The binder covers a stretch of β-strands and adjoining loops on PCu(A)C, a copper chaperone from Sphingomonas. The surface mixes exposed methionines with polar and charged side chains. All structures and binding effects described here, however plausible, are computed rather than measured.

Target sequence: MGVRRMRRFSMIVTVAALSACTPAGTLSADNAWVRLPAVAGQPGAAYFTVQGGATADTLLAVSSRAALKAELHENMKGEHGMMSMAPLKDVAVPAGGKLAFAPGGRHVMLFSIGPAVKPGQTVPLQLSFASGKTLQLDAKVVGAGDPAPGS

Starting binder, a 71-residue minibinder: QKIVKFEFKFDDNLLPIPVEEELFKYFSEDFRENIREQTSVLYDSYKKGKITKKEYKDNMMEAIFAWAYQQ

This is the structural model for those sequences.
């Protein structure tokens, strides 16, 4: 049994889903990572992808023990090369859909990241949803000038 | 929660510049000093081929907005 109480039941067929069936309707997230700021004391950014479950949900907040505060934001590219950013109060997660937090789009701004956090380490992220569900992710840390992990 | 709209573009040298005169005050000496190190790190990474031009612009945008949002 990994992170959740979702264990193999005595119903073998429960596992039923054996490899293929069980995760299809489950809210989940992956590919978590954090970019540290180039200047100490400035905010960093966190990214991840959310996979919607059987019912629609709403991402309300992200937190981490590695930072004092976290906020949801979205970058926007306008015409003629203009760039803007706006805070997000929450973000809809469609049933069975995909919600991406990636550079150039939605991100989590992390304030006051602990000074001991270094590239190559991981930091925890907790995602909280309107349904009351929470997800825990281990985010890979990269430096300001590093490429995204797995790129 | 303070909502800040902070618009800028990149010039031909990939340096950020404000798009409207009313935003010039945010591109003050303090702004340039605070952003200079981040620009240096990100631009150097781009010139060395560690990150793409898109990654440079996206990461610069996020760094600038992070600074501006705290003002």
């Amino acid at each position: 049994m990994g992170v959740r109480r979702m264990r193999r039941f005595s119903m073998i067929v429960t596992v039923a889903a054996l490899s293929a069936c069980t995760p299809a309707g489950t809210l989940s997230a992956d590919n978590a990572w954090v970019r540290l700021p180039a200047v100490a004391g400035q905010p960093g950014a966190a990214y991840f992808t959310v996979q919607g479950g059987a019912t629609a949900d709403t991402l309300l907040a992200v937190s981490s023990r590695a930072a004092l505060k976290a906020e949801l934001h979205e970058n926007m590219k306008g015409e003629h090369g203009m760039m803007s950013m706006a805070p997000l109060k929450d973000v809809a997660v469609p049933a069975g859909g995909k919600l991406a937090f990636a550079p150039g789009g939605r991100h989590v701004m992390l304030f006051s990241i602990g000074p001991a956090v270094k590239p190559g380490q991981t930091v925890p992220l907790q995602l909280s949803f309107a349904s009351g569900k929470t997800l825990q992710l281990d985010a890979k840390v990269v430096g300001a000038g590093d490429p995204a992990p797995g790129s | 929660q303070k909502i800040v709209k902070f618009e800028f573009k990149f010039d031909d040298n990939l340096l950020p510049i404000p798009v409207e005169e009313e935003l010039f005050k945010y591109f003050s000496e303090d702004f340039r000093e605070n952003i200079r190190e981040q620009t240096s790190v990100l631009y150097d990474s781009y010139k060395k081929g560690k990150i793409t031009k898109k990654e440079y612009k996206d990461n610069m945008m996020e760094a600038i907005f992070a600074w501006a949002y705290q003002q």

At the start, the binder's first strand pairs with the target backbone at Met83. Its second helix meets target Ala38, Val39 and Gly145, and its third helix lies across target Arg35, Tyr47, His107 and Met109. This design is the first running best.

## Candidate 1: Q38K and E55H

Q38K with E55H — predicted call: far worse. In the second helix, Gln38 touches target Ala38 and Val39, whereas lysine keeps only Val39. In the third helix, Glu55 grazes the target's C-terminal tail, whereas histidine hydrogen-bonds to target Arg35. Adding positive charge and removing an acid near that arginine may be unfavorable, but the two effects cannot be separated.

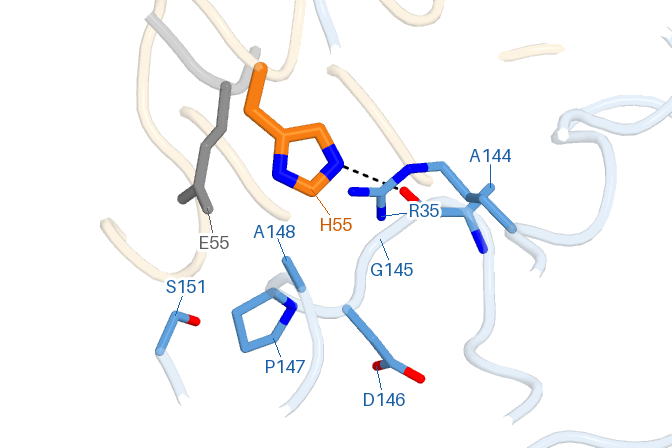
E55H near target Arg35 and Pro147, with the old side chain in gray, the new one in orange and target residues in blue. Here and below, any dashes link polar atoms that lie close in one sampled model; a bond that most other predictions lack is treated as absent in the text.

## Candidate 2: A66I

For the A66I variant, we'd expect weaker binding than the running best's. Both side chains sit in the third helix against target Pro43 and Met109, so the extra bulk finds no new partner. The binder's strand also changes register, with Phe6 replacing Phe8 opposite target Met83. A β-branched residue may fit this helical site less well than alanine.

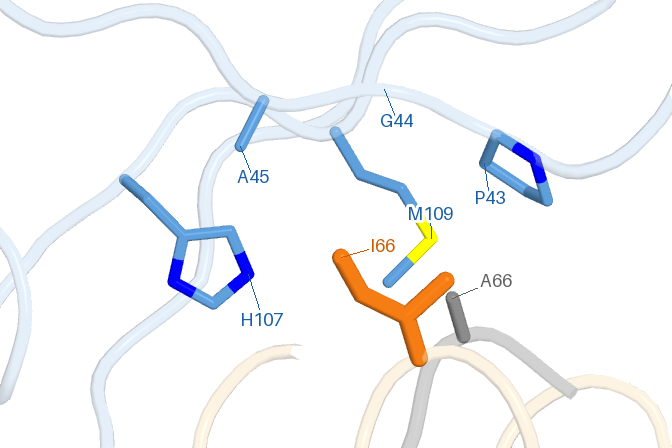
A66I beside target Pro43 and Met109.

## Candidate 3: N59D

When N59D enters the binder, predicted affinity holds. Asn59, in the third helix, hydrogen-bonds to target Arg35, and the similarly sized aspartate forms a salt bridge instead. Either short polar group appears to suit the arginine. The starting design remains the running best.

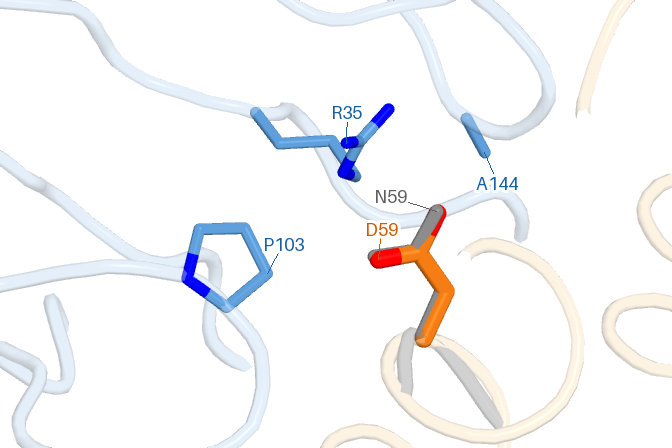
N59D beside target Arg35.

## Candidate 4: L42V and W67L

L42V with W67L — predicted call: better. Position 42, in the second helix, only brushes target Ala144 and Gly145 as either residue. In the third helix, Leu67 rests against target Gln42, which tryptophan hardly reached. The strand changes register, pairing binder Val4 with target Met85 and binder Phe6 with target Met83.

Smaller side chains may let the binder settle more closely, though neither mutation is tested alone. The register probably does not explain the gain by itself, since A66I produces it too. Both mutations are carried into the new running best.

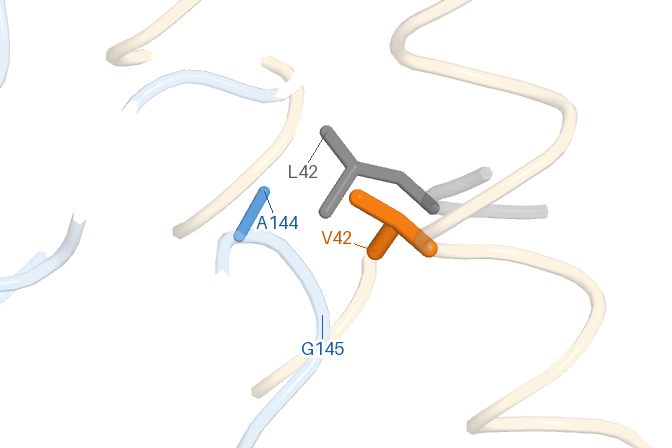
L42V near target Ala144 and Gly145.

## Candidate 5: N59P

We'd expect the N59P variant to bind far more weakly than the running best. Asn59 now lies against target Arg35 and hydrogen-bonds to the backbone of target Ala144. Proline keeps the arginine contact but loses the bond, and the pose shifts. Lacking a backbone NH, proline probably also distorts the third helix.

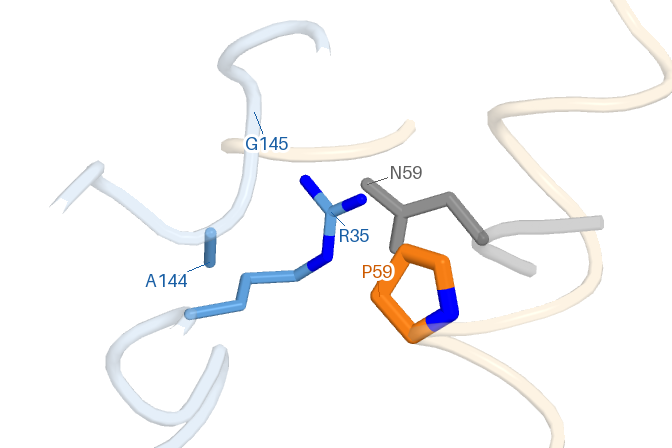
N59P beside target Arg35 and Ala144.

## Candidate 6: E37Q and N59G

With E37Q and N59G in the binder, predicted affinity falls sharply. Gln37, in the second helix, retains little of glutamate's contact with target Val39. Gly59 has no side chain to reach target Arg35 or Ala144 and may loosen the helix. Position 59 is a plausible cause, given the proline result, but E37Q may contribute.

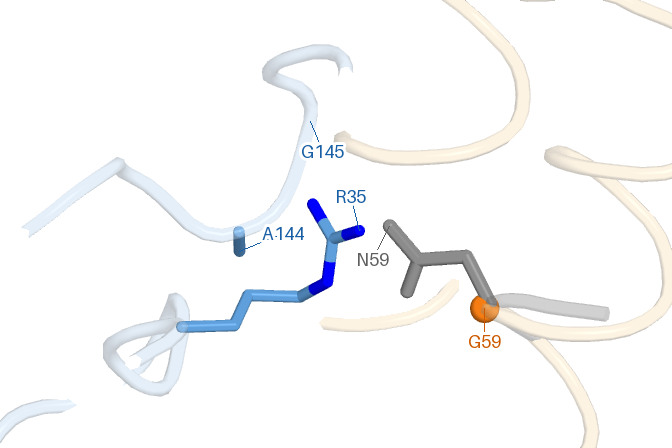
N59G near target Arg35 and Ala144.

## Candidate 7: F6M

F6M — predicted call: no real difference. Both residues hydrogen-bond through their backbone to target Met83. Strand pairing of this kind does not need an aromatic ring, which may explain the tolerance. The running best keeps Phe6.

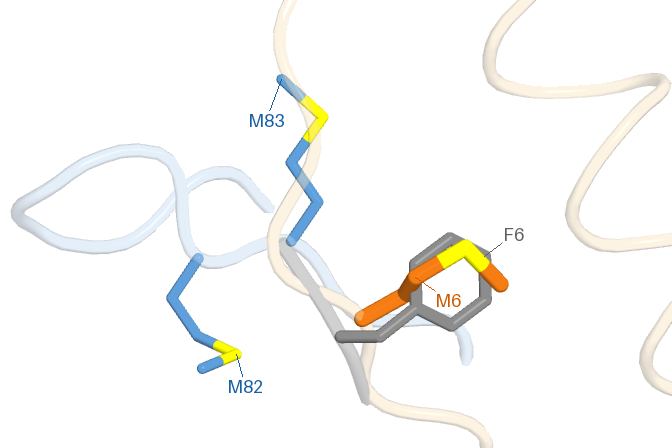
F6M beside target Met82 and Met83.

## Candidate 8: E37I and M61V

For the variant with E37I and M61V, expected binding is on par with the running best's. Ile37 touches target Val39 as glutamate does, suggesting that this contact needs no charge. In the third helix, Val61 gives up methionine's contacts with target Met83 and Gly104 and only skims target Asn75. The mutations could be individually neutral or could offset each other, and neither is kept.

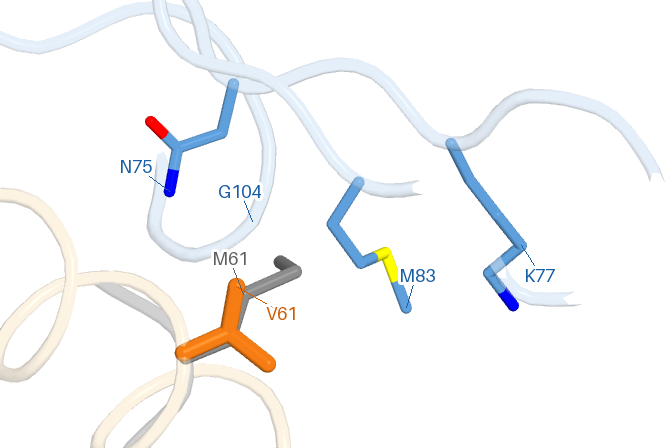
M61V among target Asn75, Lys77, Met83 and Gly104.

## Candidate 9: K5W and Q38K

Introducing K5W and Q38K lowers predicted affinity sharply. On the strand, Lys5 lies along target Met82 and Ser84, whereas tryptophan meets target Met85 and Pro87, and the pairing slips back to its starting register. Lys38 touches target Val39 but loses glutamine's hydrogen bond to the backbone of target Ala38. Q38K has now appeared in two much poorer candidates, which casts suspicion on it without isolating it.

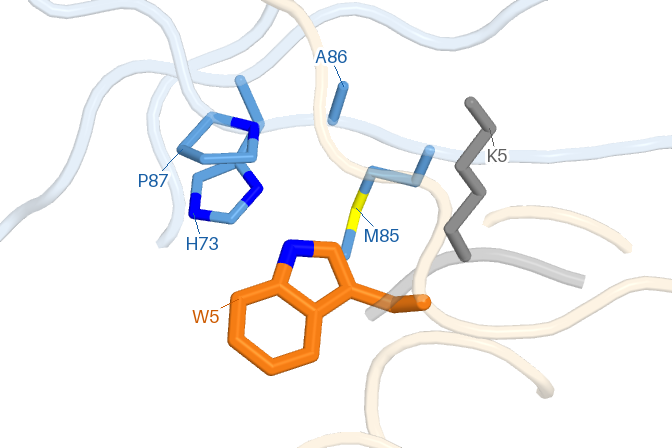
K5W near target Met85 and Pro87, with the old binder laid onto the new pose.

## Candidate 10: E7Q

E7Q — predicted call: about the same. Glutamine preserves this strand residue's contacts with target Gly81 and Met82 and adds a hydrogen bond to the backbone of target His80. An exposed bond may gain little over bonding to water. Glu7 stays.

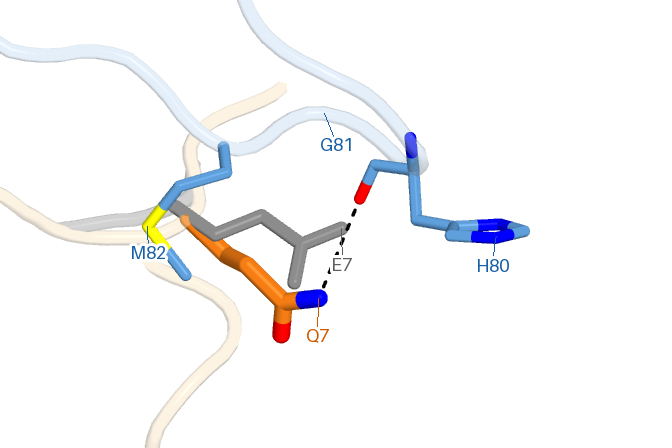
E7Q beside target His80, Gly81 and Met82.

## Candidate 11: E62N

The E62N variant is expected to bind far more weakly than the running best. Glu62, in the third helix, hydrogen-bonds to target Tyr47 and lies against target His107. Asparagine bonds to both and to target Asn75, but the pose shifts and the strand pairing rearranges. The added bonds apparently cannot replace glutamate's reach or negative charge.

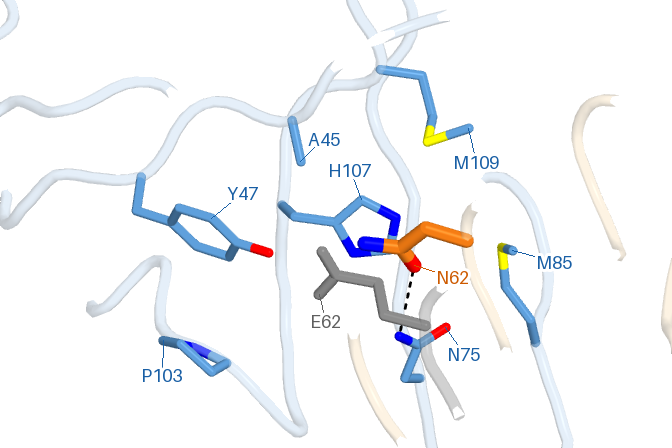
E62N among target Tyr47, Asn75, His107 and Met109.

## Candidate 12: F6L

With F6L in the binder, predicted affinity holds. Leucine maintains the backbone hydrogen bond to target Met83, as methionine does. The position seems to accept several sizeable hydrophobic residues, and the running best is unchanged.

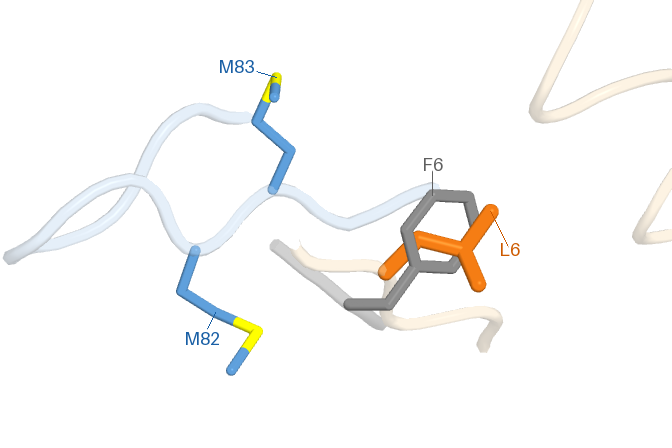
F6L beside target Met82 and Met83.

## Candidate 13: E62K and Y69E

E62K with Y69E — predicted call: far worse. Lys62 still bonds to target Tyr47 and touches target Ala45, His107 and Met109, but it reverses the charge. Farther along the helix, Tyr69 bonds to target Glu71 and covers target His73, Met85 and Met109. Glu69 makes no lasting contact, perhaps because it lacks the ring and is repelled by Glu71. The pose shifts, and either mutation could be responsible.

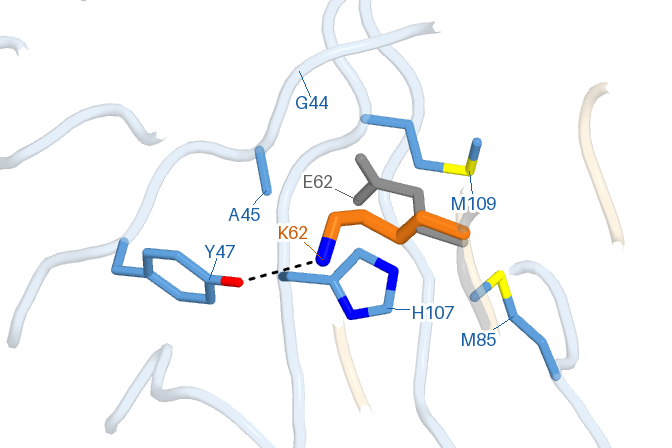
E62K near target Tyr47, His107 and Met109, with the old binder laid onto the new pose.

## Candidate 14: E62H

For E62H, we'd expect much weaker binding than the running best's. Histidine contacts target Ala45 and Met109 and bonds to target His107, but the bond to target Tyr47 is lost and the pose moves. Since the asparagine and lysine variants keep that bond and also fare poorly, the common factor appears to be loss of the carboxylate.

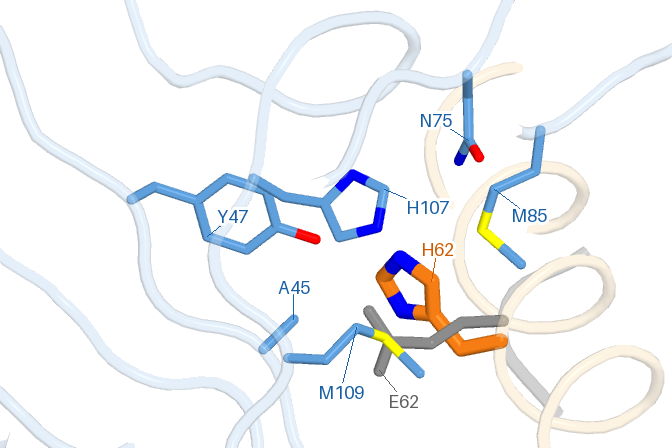
E62H near target Tyr47, His107 and Met109, with the old binder laid onto the new pose.

## Candidate 15: F65L

When F65L enters the binder, predicted affinity rises. Leucine, in the third helix, covers target Met83, Ser84 and Met85 just as phenylalanine does. Nearby, binder Glu62 gains a hydrogen bond to target Asn75 and binder Tyr69 reaches target Phe111, although a few other contacts lapse. The smaller side chain may seat the helix better against the methionines. F65L is carried into the new running best.

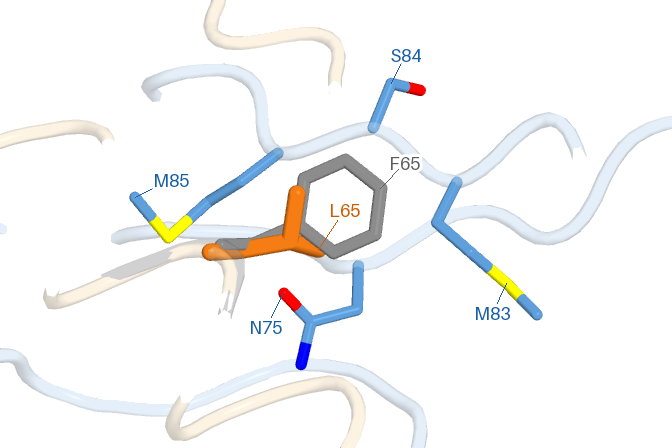
F65L against target Met83, Ser84 and Met85.

## Candidate 16: L23F and F27L

L23F with F27L — predicted call: no real difference. Position 23, in the first helix, and position 27, in a loop, have no persistent contact with the target before or after. Exchanging hydrophobic residues away from the interface appears to matter little here, and neither mutation is kept.

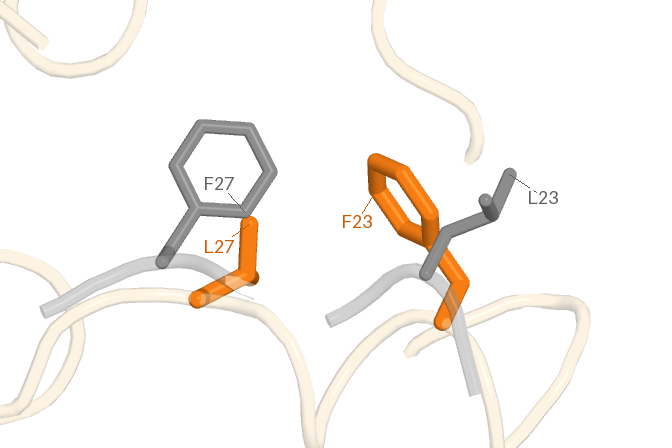
L23F and F27L, with no target residue close enough to be drawn.

## The resulting design

Candidate 15 is the best overall, carrying L42V, F65L and W67L. It is predicted to bind far better than the starting design, and its interface is modelled with confidence.

Final sequence: QKIVKFEFKFDDNLLPIPVEEELFKYFSEDFRENIREQTSVVYDSYKKGKITKKEYKDNMMEAILALAYQQ

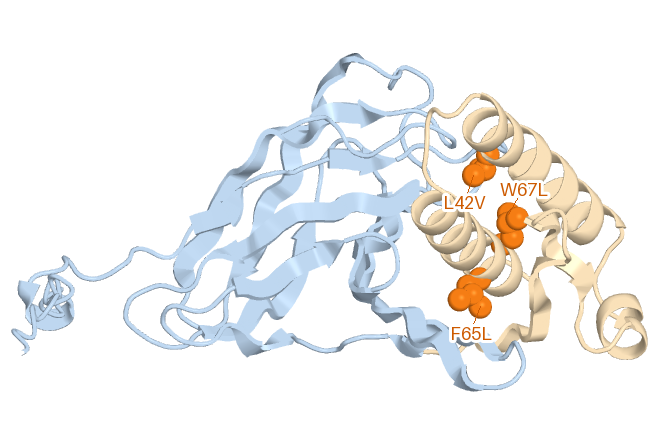
The final complex, with the target in pale blue, the binder in pale orange and side chains that differ from the start as orange spheres.

## What the target asks of a binder

The predictions favor a third helix with glutamate at position 62, bonding to target Tyr47, Asn75 and His107. They favor a short polar residue at 59 beside target Arg35, where asparagine and aspartate perform alike. Leucine is preferred to phenylalanine at 65, against the target methionines, and alanine to isoleucine at 66. Tyr69 spans target Glu71 and a largely hydrophobic patch, although it is never varied alone. Val42 and Leu67 are favored as a pair.

The binder's strand contributes backbone pairing with target Gly81, Met83 and Met85, and tolerates phenylalanine, methionine or leucine at 6 and glutamate or glutamine at 7. In the second helix, Gln38 and Ser45 bond to the backbone of target loops.

The predictions argue against replacing Glu62 or placing proline at 59. With less certainty, because they come in pairs, they also disfavor Q38K with E55H or K5W, N59G with E37Q, and Y69E with E62K. Extra hydrogen bonds alone do not reliably help. Both predicted gains come from smaller hydrophobic side chains, with the polar residues at 59 and 62 left intact.